An isoleucine sits beside a tryptophan on a loop of the target, with hydrophobic side chains and several glutamates around the pair. The target is the cell wall assembly/cell proliferation coordinating protein KNR4 from Rubinisphaera brasiliensis, or possibly one domain of it, and the binder is a nanobody.

Target sequence: MELLPRINEYWKSEGLELNPPATSAEIDEFATRHGLALPEDFRAFYEYCDGSVGMDEALNEFWPLSEIDTVPAKLSDFCGIPDYSAISRHLPDARNYFVFADHSIWACVYAIRLTQDGNAGNPVIVINNGRSYDTVADSFTGFWNKYLAMSGEIFL

Starting nanobody: QVQLQESGGGLVQAGSSLRLACAATGSISNIEAMGWYRQAPGKQRGMVAIISSKGRSVYADSVKGRFTISRDNAKNTVYLQMNSLKPEDTATYYCHAGVRIGPNSPGRYDHYWGQGTQVTVSS

Nothing here is measured in a lab: the structures and the effect of each replacement are computational predictions. Residues are numbered sequentially along each chain, without an antibody numbering scheme.

The pair on the target's loop is Ile105 and Trp106. In the starting complex, the nanobody's CDR1 and CDR3 gather around this isoleucine, and CDR3 also reaches the target's Trp106, Glu61 and Glu67. CDR2 lies along the target's Glu57, Ala58 and Leu59, while framework residues meet the target's Ile81. Each variant is made from the incumbent, the best design so far, and judged against it.

What happens when the binder's CDR1 trades an acid for a large aromatic residue in Glu32Trp? The replacement is predicted to impair binding severely. The original glutamate rests against the target's Met55 and Ile105, but with tryptophan the nanobody cannot be placed reliably on the target, so there are no new contacts to interpret. The indole may be too bulky for the space, however well it seems to match those hydrophobic neighbours. The starting design remains the incumbent.

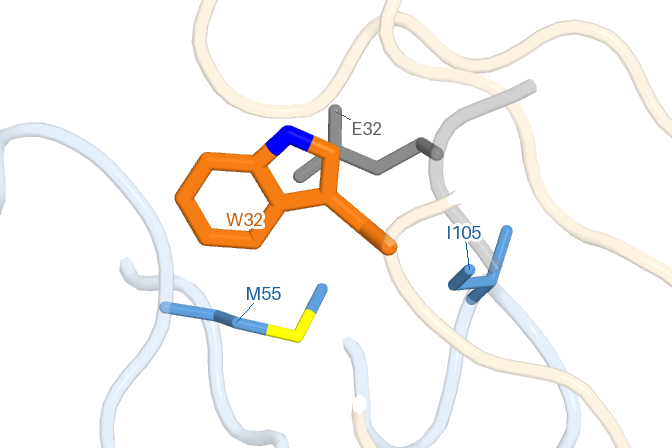
Glu32Trp is shown with the old side chain in gray, the new one in orange, and the target's Met55 and Ile105 in blue. Only one of the repeated predictions is pictured each time, with dashes for its possible hydrogen bonds; the discussion ignores those that don't recur across predictions.

How does the design fare with Gly107Asp, in the binder's CDR3? Predicted binding is reduced. The glycine's backbone forms hydrogen bonds with the target's Glu61 and Trp106. Aspartate makes a salt bridge with the target's Lys74, but it also brings a negative charge close to the target's Glu67. Nearby, the binder's Pro106 loses contact with the target's Pro64, as does the binder's Tyr109 with the target's Trp106. Repulsion and a disturbed loop probably outweigh the new ion pair, and glycine stays.

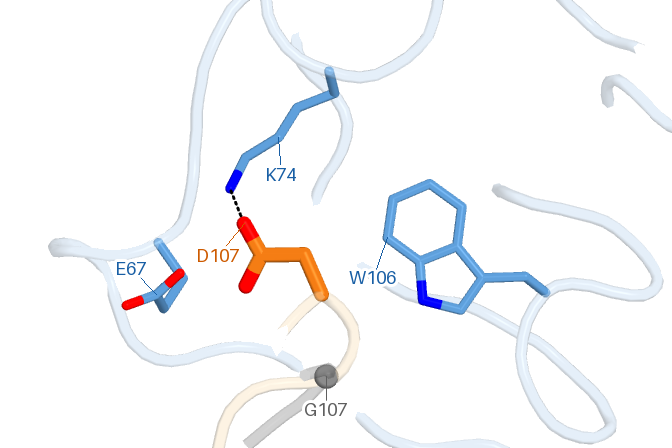
Gly107Asp is shown with the old binder laid onto the new pose, near the target's Glu67, Lys74 and Trp106.

What follows from lengthening a hydrophobic side chain in the binder's CDR1 with Ala33Leu? This is expected to reduce affinity. Alanine's methyl group sits against the target's Ile105, whereas the leucine variant yields no trustworthy arrangement of the complex. A reasonable inference is that the surfaces already meet closely here, leaving little room for extra carbons. The variant is set aside.

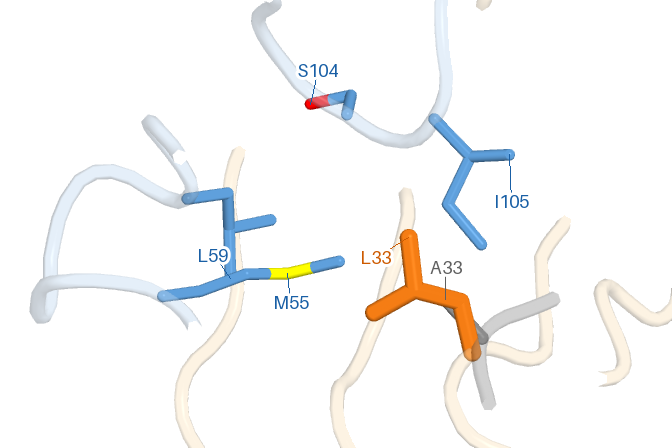
Ala33Leu is shown with the target's Met55, Leu59, Ser104 and Ile105.

What does Glu32Phe do in the same binder loop? Predicted binding is greatly reduced, and the incumbent is unchanged. Where glutamate lies against the target's Met55 and Ile105, phenylalanine leaves the binding mode uncertain, just as tryptophan does. Together the two variants suggest that a rigid ring fits poorly here, although both also remove a charge, so shape and charge cannot be separated.

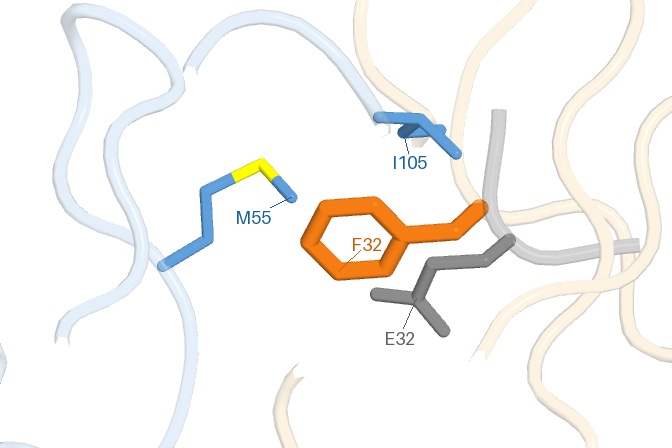
Glu32Phe is shown beside the target's Met55 and Ile105.

What is the effect of His96Arg, at the base of the binder's CDR3? Predicted binding is essentially unchanged. Histidine contacts the target's Ile105, and arginine keeps that contact while adding hydrogen bonds to the backbone of the target's Ile81 and Ile105. The binder's Tyr109 also gains contact with the target's Met55. These additions bring no clear benefit, perhaps because ordering and partly burying a long charged side chain costs about as much as it earns. Histidine is retained.

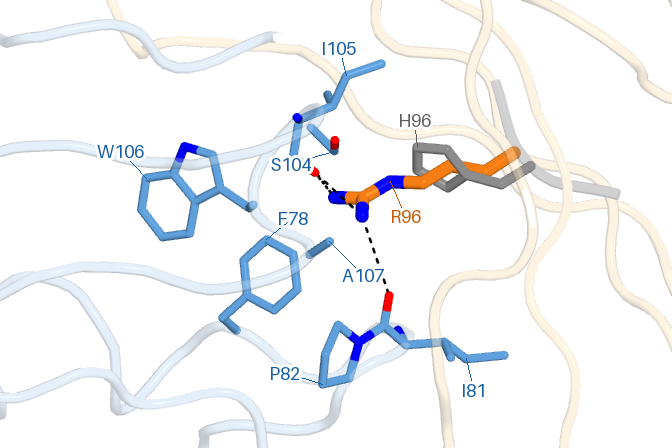
His96Arg is shown among target residues including Phe78, Ile81, Ile105 and Trp106.

How does the binder's CDR3 respond to Pro106Gly? The replacement is predicted to improve binding. Proline leans on the target's Pro64, while glycine only grazes the target's Glu61, Trp63, Pro64 and Glu67, so direct contact does not account for the gain. Glycine can adopt backbone angles that proline's ring forbids, which may let the neighbouring residues settle against the target with less strain. This variant becomes the incumbent, and Pro106Gly is carried forward.

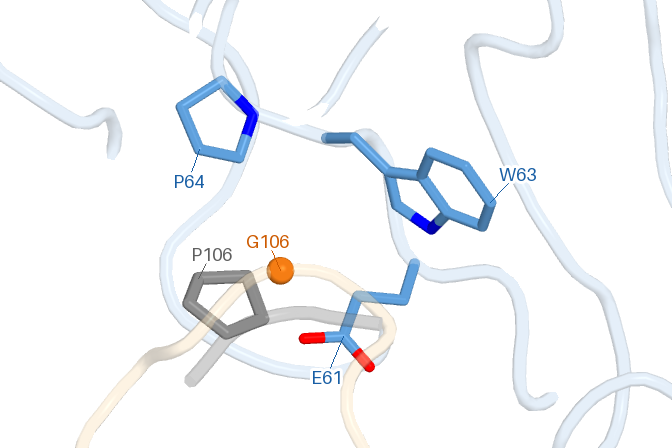
Pro106Gly is shown with the target's Glu61, Trp63 and Pro64.

What comes of exchanging a methyl group for a hydroxyl in the binder's CDR3 with Val99Thr? Expected affinity stays about the same. Neither valine nor threonine makes lasting contact with the target. Both branch at the beta carbon and are similar in size, so the loop probably keeps its shape. The incumbent keeps its valine.

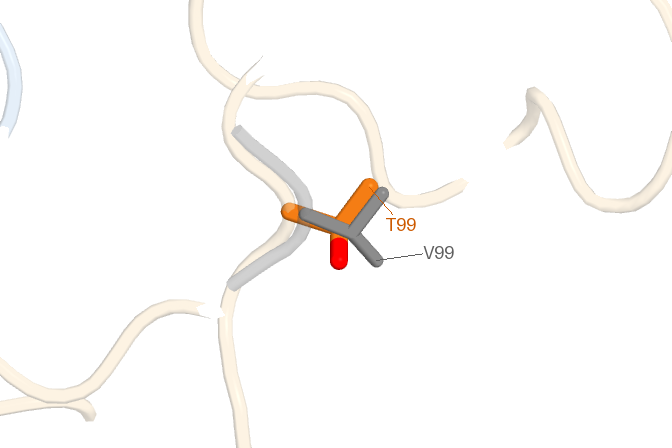
Val99Thr is shown with no target residue close enough to be drawn.

What if the binder's new glycine gives way to a long, positive side chain in Gly106Lys? This is expected to reduce affinity sharply. Of the glycine's light contacts with the target's Glu61, Trp63, Pro64 and Glu67, lysine keeps only a faint one with Glu67. The binder's Arg108 meanwhile loses its salt bridge to that same glutamate. Lysine therefore finds no ionic partner despite the acidic surroundings, and it seems to unsettle the loop. The replacement is dropped.

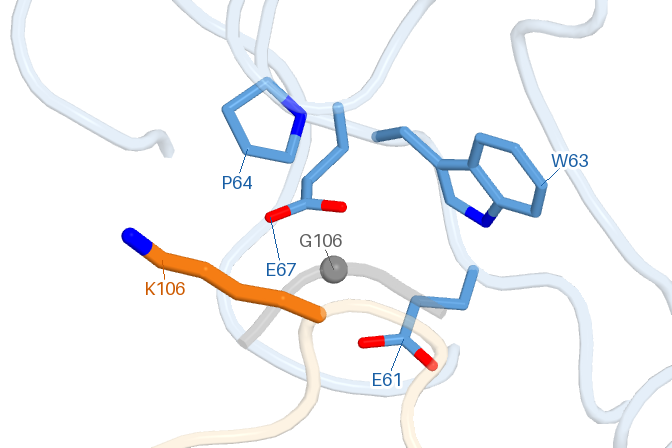
Gly106Lys is shown near the target's Glu61, Trp63, Pro64 and Glu67.

How does a neutral amide fare at the next binder position, with Gly107Asn? It is predicted to impair binding. Asparagine preserves the glycine's backbone hydrogen bond to the target's Trp106 and adds packing against the target's Trp63, Glu67 and Trp106. However, the binder's Tyr109 loses its contact with that tryptophan, as it does with Gly107Asp. The shared loss suggests that a side chain here disturbs the loop's fit even without a charge, and glycine is kept.

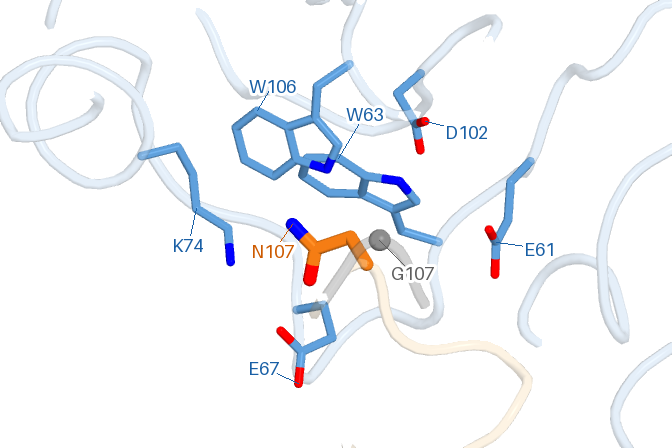
Gly107Asn is shown among target residues including Glu61, Trp63, Glu67 and Trp106.

What does removing a positive charge from the binder's CDR3 with Arg100Gln do? Predicted binding is reduced. Arginine forms a salt bridge with the target's Glu61, while the shorter, neutral glutamine has no stable partner on the target. The binder's Ser105 picks up a hydrogen bond to that glutamate, but this apparently does not make up for the ion pair. Arginine stays.

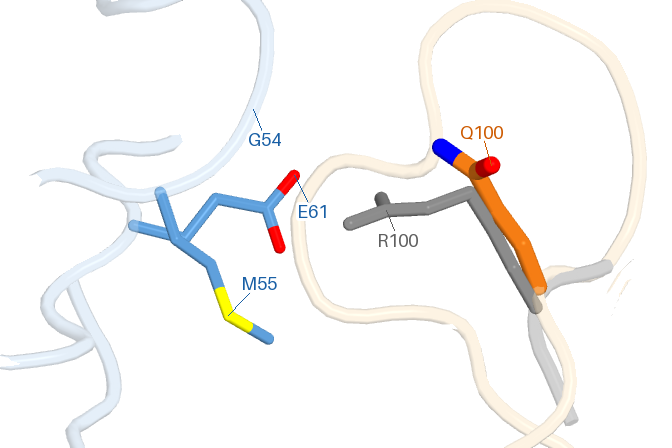
Arg100Gln is shown with the target's Gly54, Met55 and Glu61.

What happens with a compact hydrophobic residue in the binder's CDR3, as in Gly106Val? The variant is expected to reduce affinity and is not adopted. Valine presses against the target's Glu61, Trp63 and Pro64, which glycine merely brushes, but the binder's Glu32 loses contact with the target's Met55. Proline, lysine and valine all fare worse than glycine despite their different chemistry. Small size or backbone freedom thus seems to matter more here than local packing.

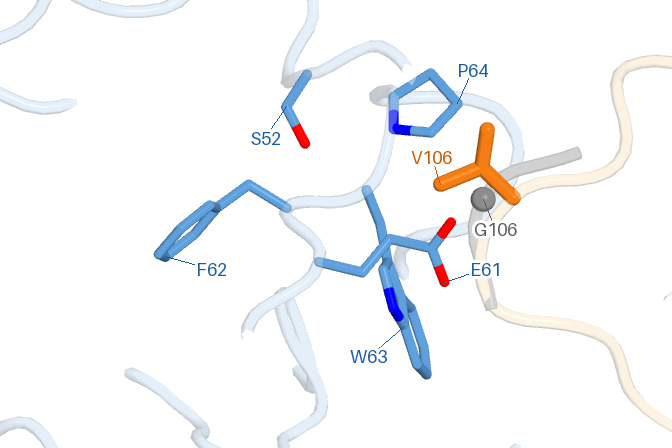
Gly106Val is shown among target residues including Glu61, Trp63 and Pro64.

What results when an aromatic residue of the binder's CDR3 becomes aliphatic in Tyr109Leu? The replacement is predicted to impair binding by a wide margin. Tyrosine hydrogen bonds to the target's Glu61 and lays its ring against the target's Ile105 and Trp106. Leucine retains only the isoleucine contact, and the binder's Gly107 also loses its backbone hydrogen bond to the target's Trp106. Hydrophobicity alone appears insufficient where a ring and a hydroxyl can serve both nonpolar and acidic partners. The incumbent stands.

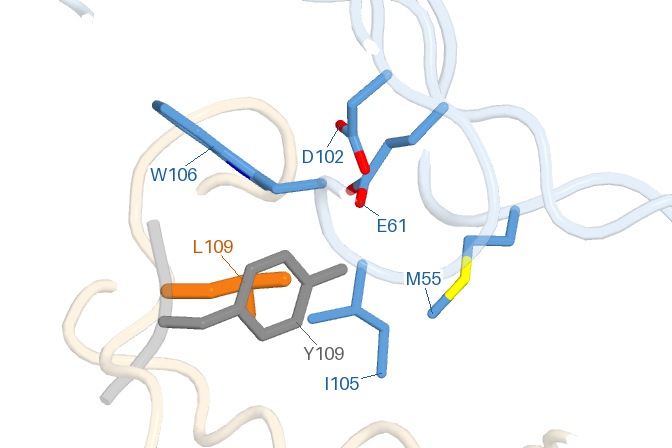
Tyr109Leu is shown with the target's Met55, Glu61, Asp102, Ile105 and Trp106.

What is the effect of Arg56Gly, in the binder's CDR2? It is expected to enhance affinity greatly. Arginine lies against the target's Glu57 and forms a salt bridge with it, whereas glycine only skims the target's Glu57 and Leu59. With the long side chain gone, the binder's Ser52 comes to rest on that leucine. A salt bridge near solvent can be worth little, and closer seating of CDR2 may be worth more, though the contacts only partly explain so large a gain. The new incumbent carries Arg56Gly along with Pro106Gly.

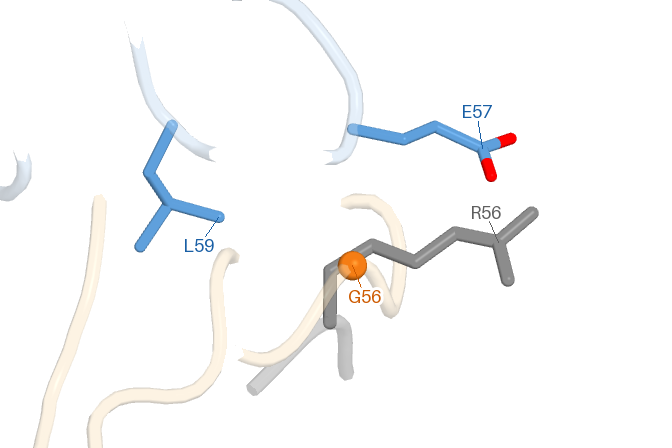
Arg56Gly is shown beside the target's Glu57 and Leu59.

How does swapping one ring for another with His111Phe, late in the binder's CDR3, turn out? Predicted binding is improved. In the incumbent, histidine packs only against the target's Ile105, while phenylalanine engages the target's Phe78, Ile105 and Trp106. The binder's Ser52 also gains contact with the target's Met55. Histidine reaches the same hydrophobic cluster in the starting complex, but a slightly larger, nonpolar ring probably suits it better. His111Phe joins the incumbent.

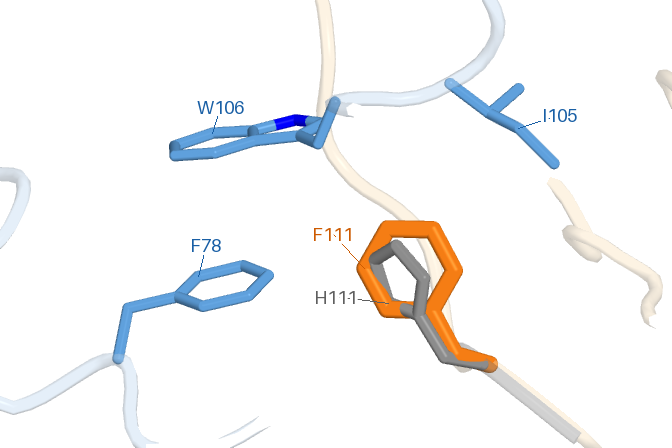
His111Phe is shown with the target's Phe78, Ile105 and Trp106.

What does a smaller polar ring do in the binder's CDR3, with Tyr109His? This replacement is predicted to impair binding. In place of tyrosine's hydrogen bond to the target's Glu61 and its packing against the target's Ile105 and Trp106, histidine makes only glancing contact with the glutamate and the tryptophan. The binder's Gly107 loses its backbone hydrogen bonds to both, and the binder's Ser52 leaves the target's Met55. The binder's Glu32 also ends up near the like charge of the target's Glu61. New contacts from the binder's Asn104 to the target's Pro64 and Glu67 evidently do not compensate. Like leucine, histidine seems unable to span tyrosine's partners, so tyrosine stays.

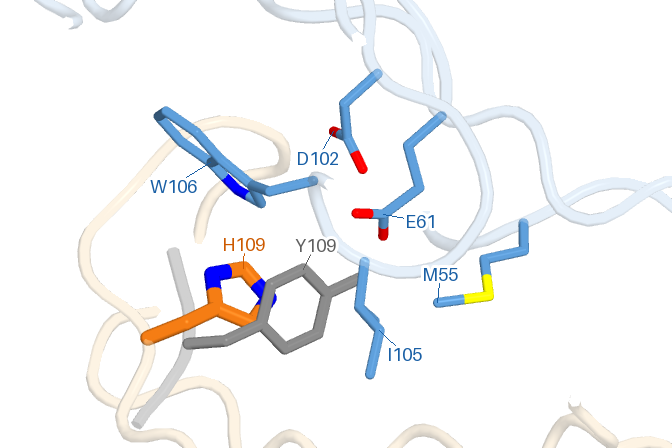
Tyr109His is shown with the target's Met55, Glu61, Asp102, Ile105 and Trp106.

The best design overall combines Arg56Gly, Pro106Gly and His111Phe. Its interface is modelled with confidence, and its predicted binding is greatly improved over the start.

Final nanobody: QVQLQESGGGLVQAGSSLRLACAATGSISNIEAMGWYRQAPGKQRGMVAIISSKGGSVYADSVKGRFTISRDNAKNTVYLQMNSLKPEDTATYYCHAGVRIGPNSGGRYDFYWGQGTQVTVSS

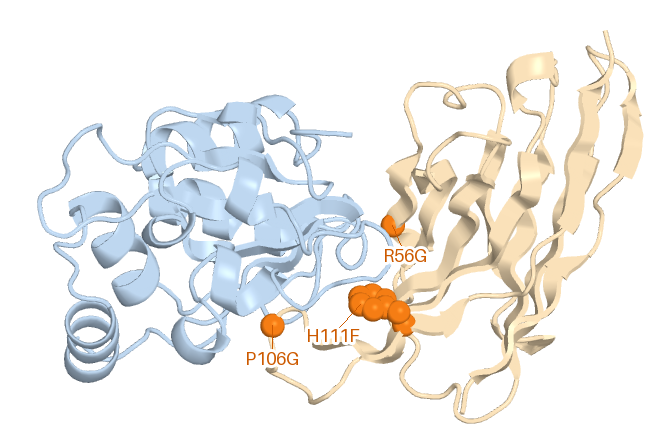
The whole final complex is shown with the target in pale blue, the binder in pale orange, and the side chains that differ from the start as orange spheres.

The predictions favor a binder that covers the target's Ile105, Trp106 and Phe78 with aromatic rings while giving the target's Glu61 polar partners. On this nanobody, that means tyrosine at 109 for both packing and hydrogen bonding, phenylalanine at 111 for the hydrophobic cluster, and arginine at 100 for the salt bridge. Glycine is preferred at binder positions 106 and 107, where the loop's backbone meets the target. It is also preferred over arginine at binder position 56, near where Ile50, Ser52 and Val58 of CDR2 cover the target's Leu59. The framework's Tyr37, Arg45 and Trp113 surround the target's Ile81, though no variant tests them. The binder tolerates arginine at 96 and threonine at 99 without clear benefit.

The predictions argue against aromatic rings at binder position 32, added bulk at 33, side chains at 106 or 107, loss of the arginine at 100, and smaller substitutes for the tyrosine at 109. At this site they favor added contacts mainly when a side chain suits its neighbours and leaves the fit of the surrounding loops intact.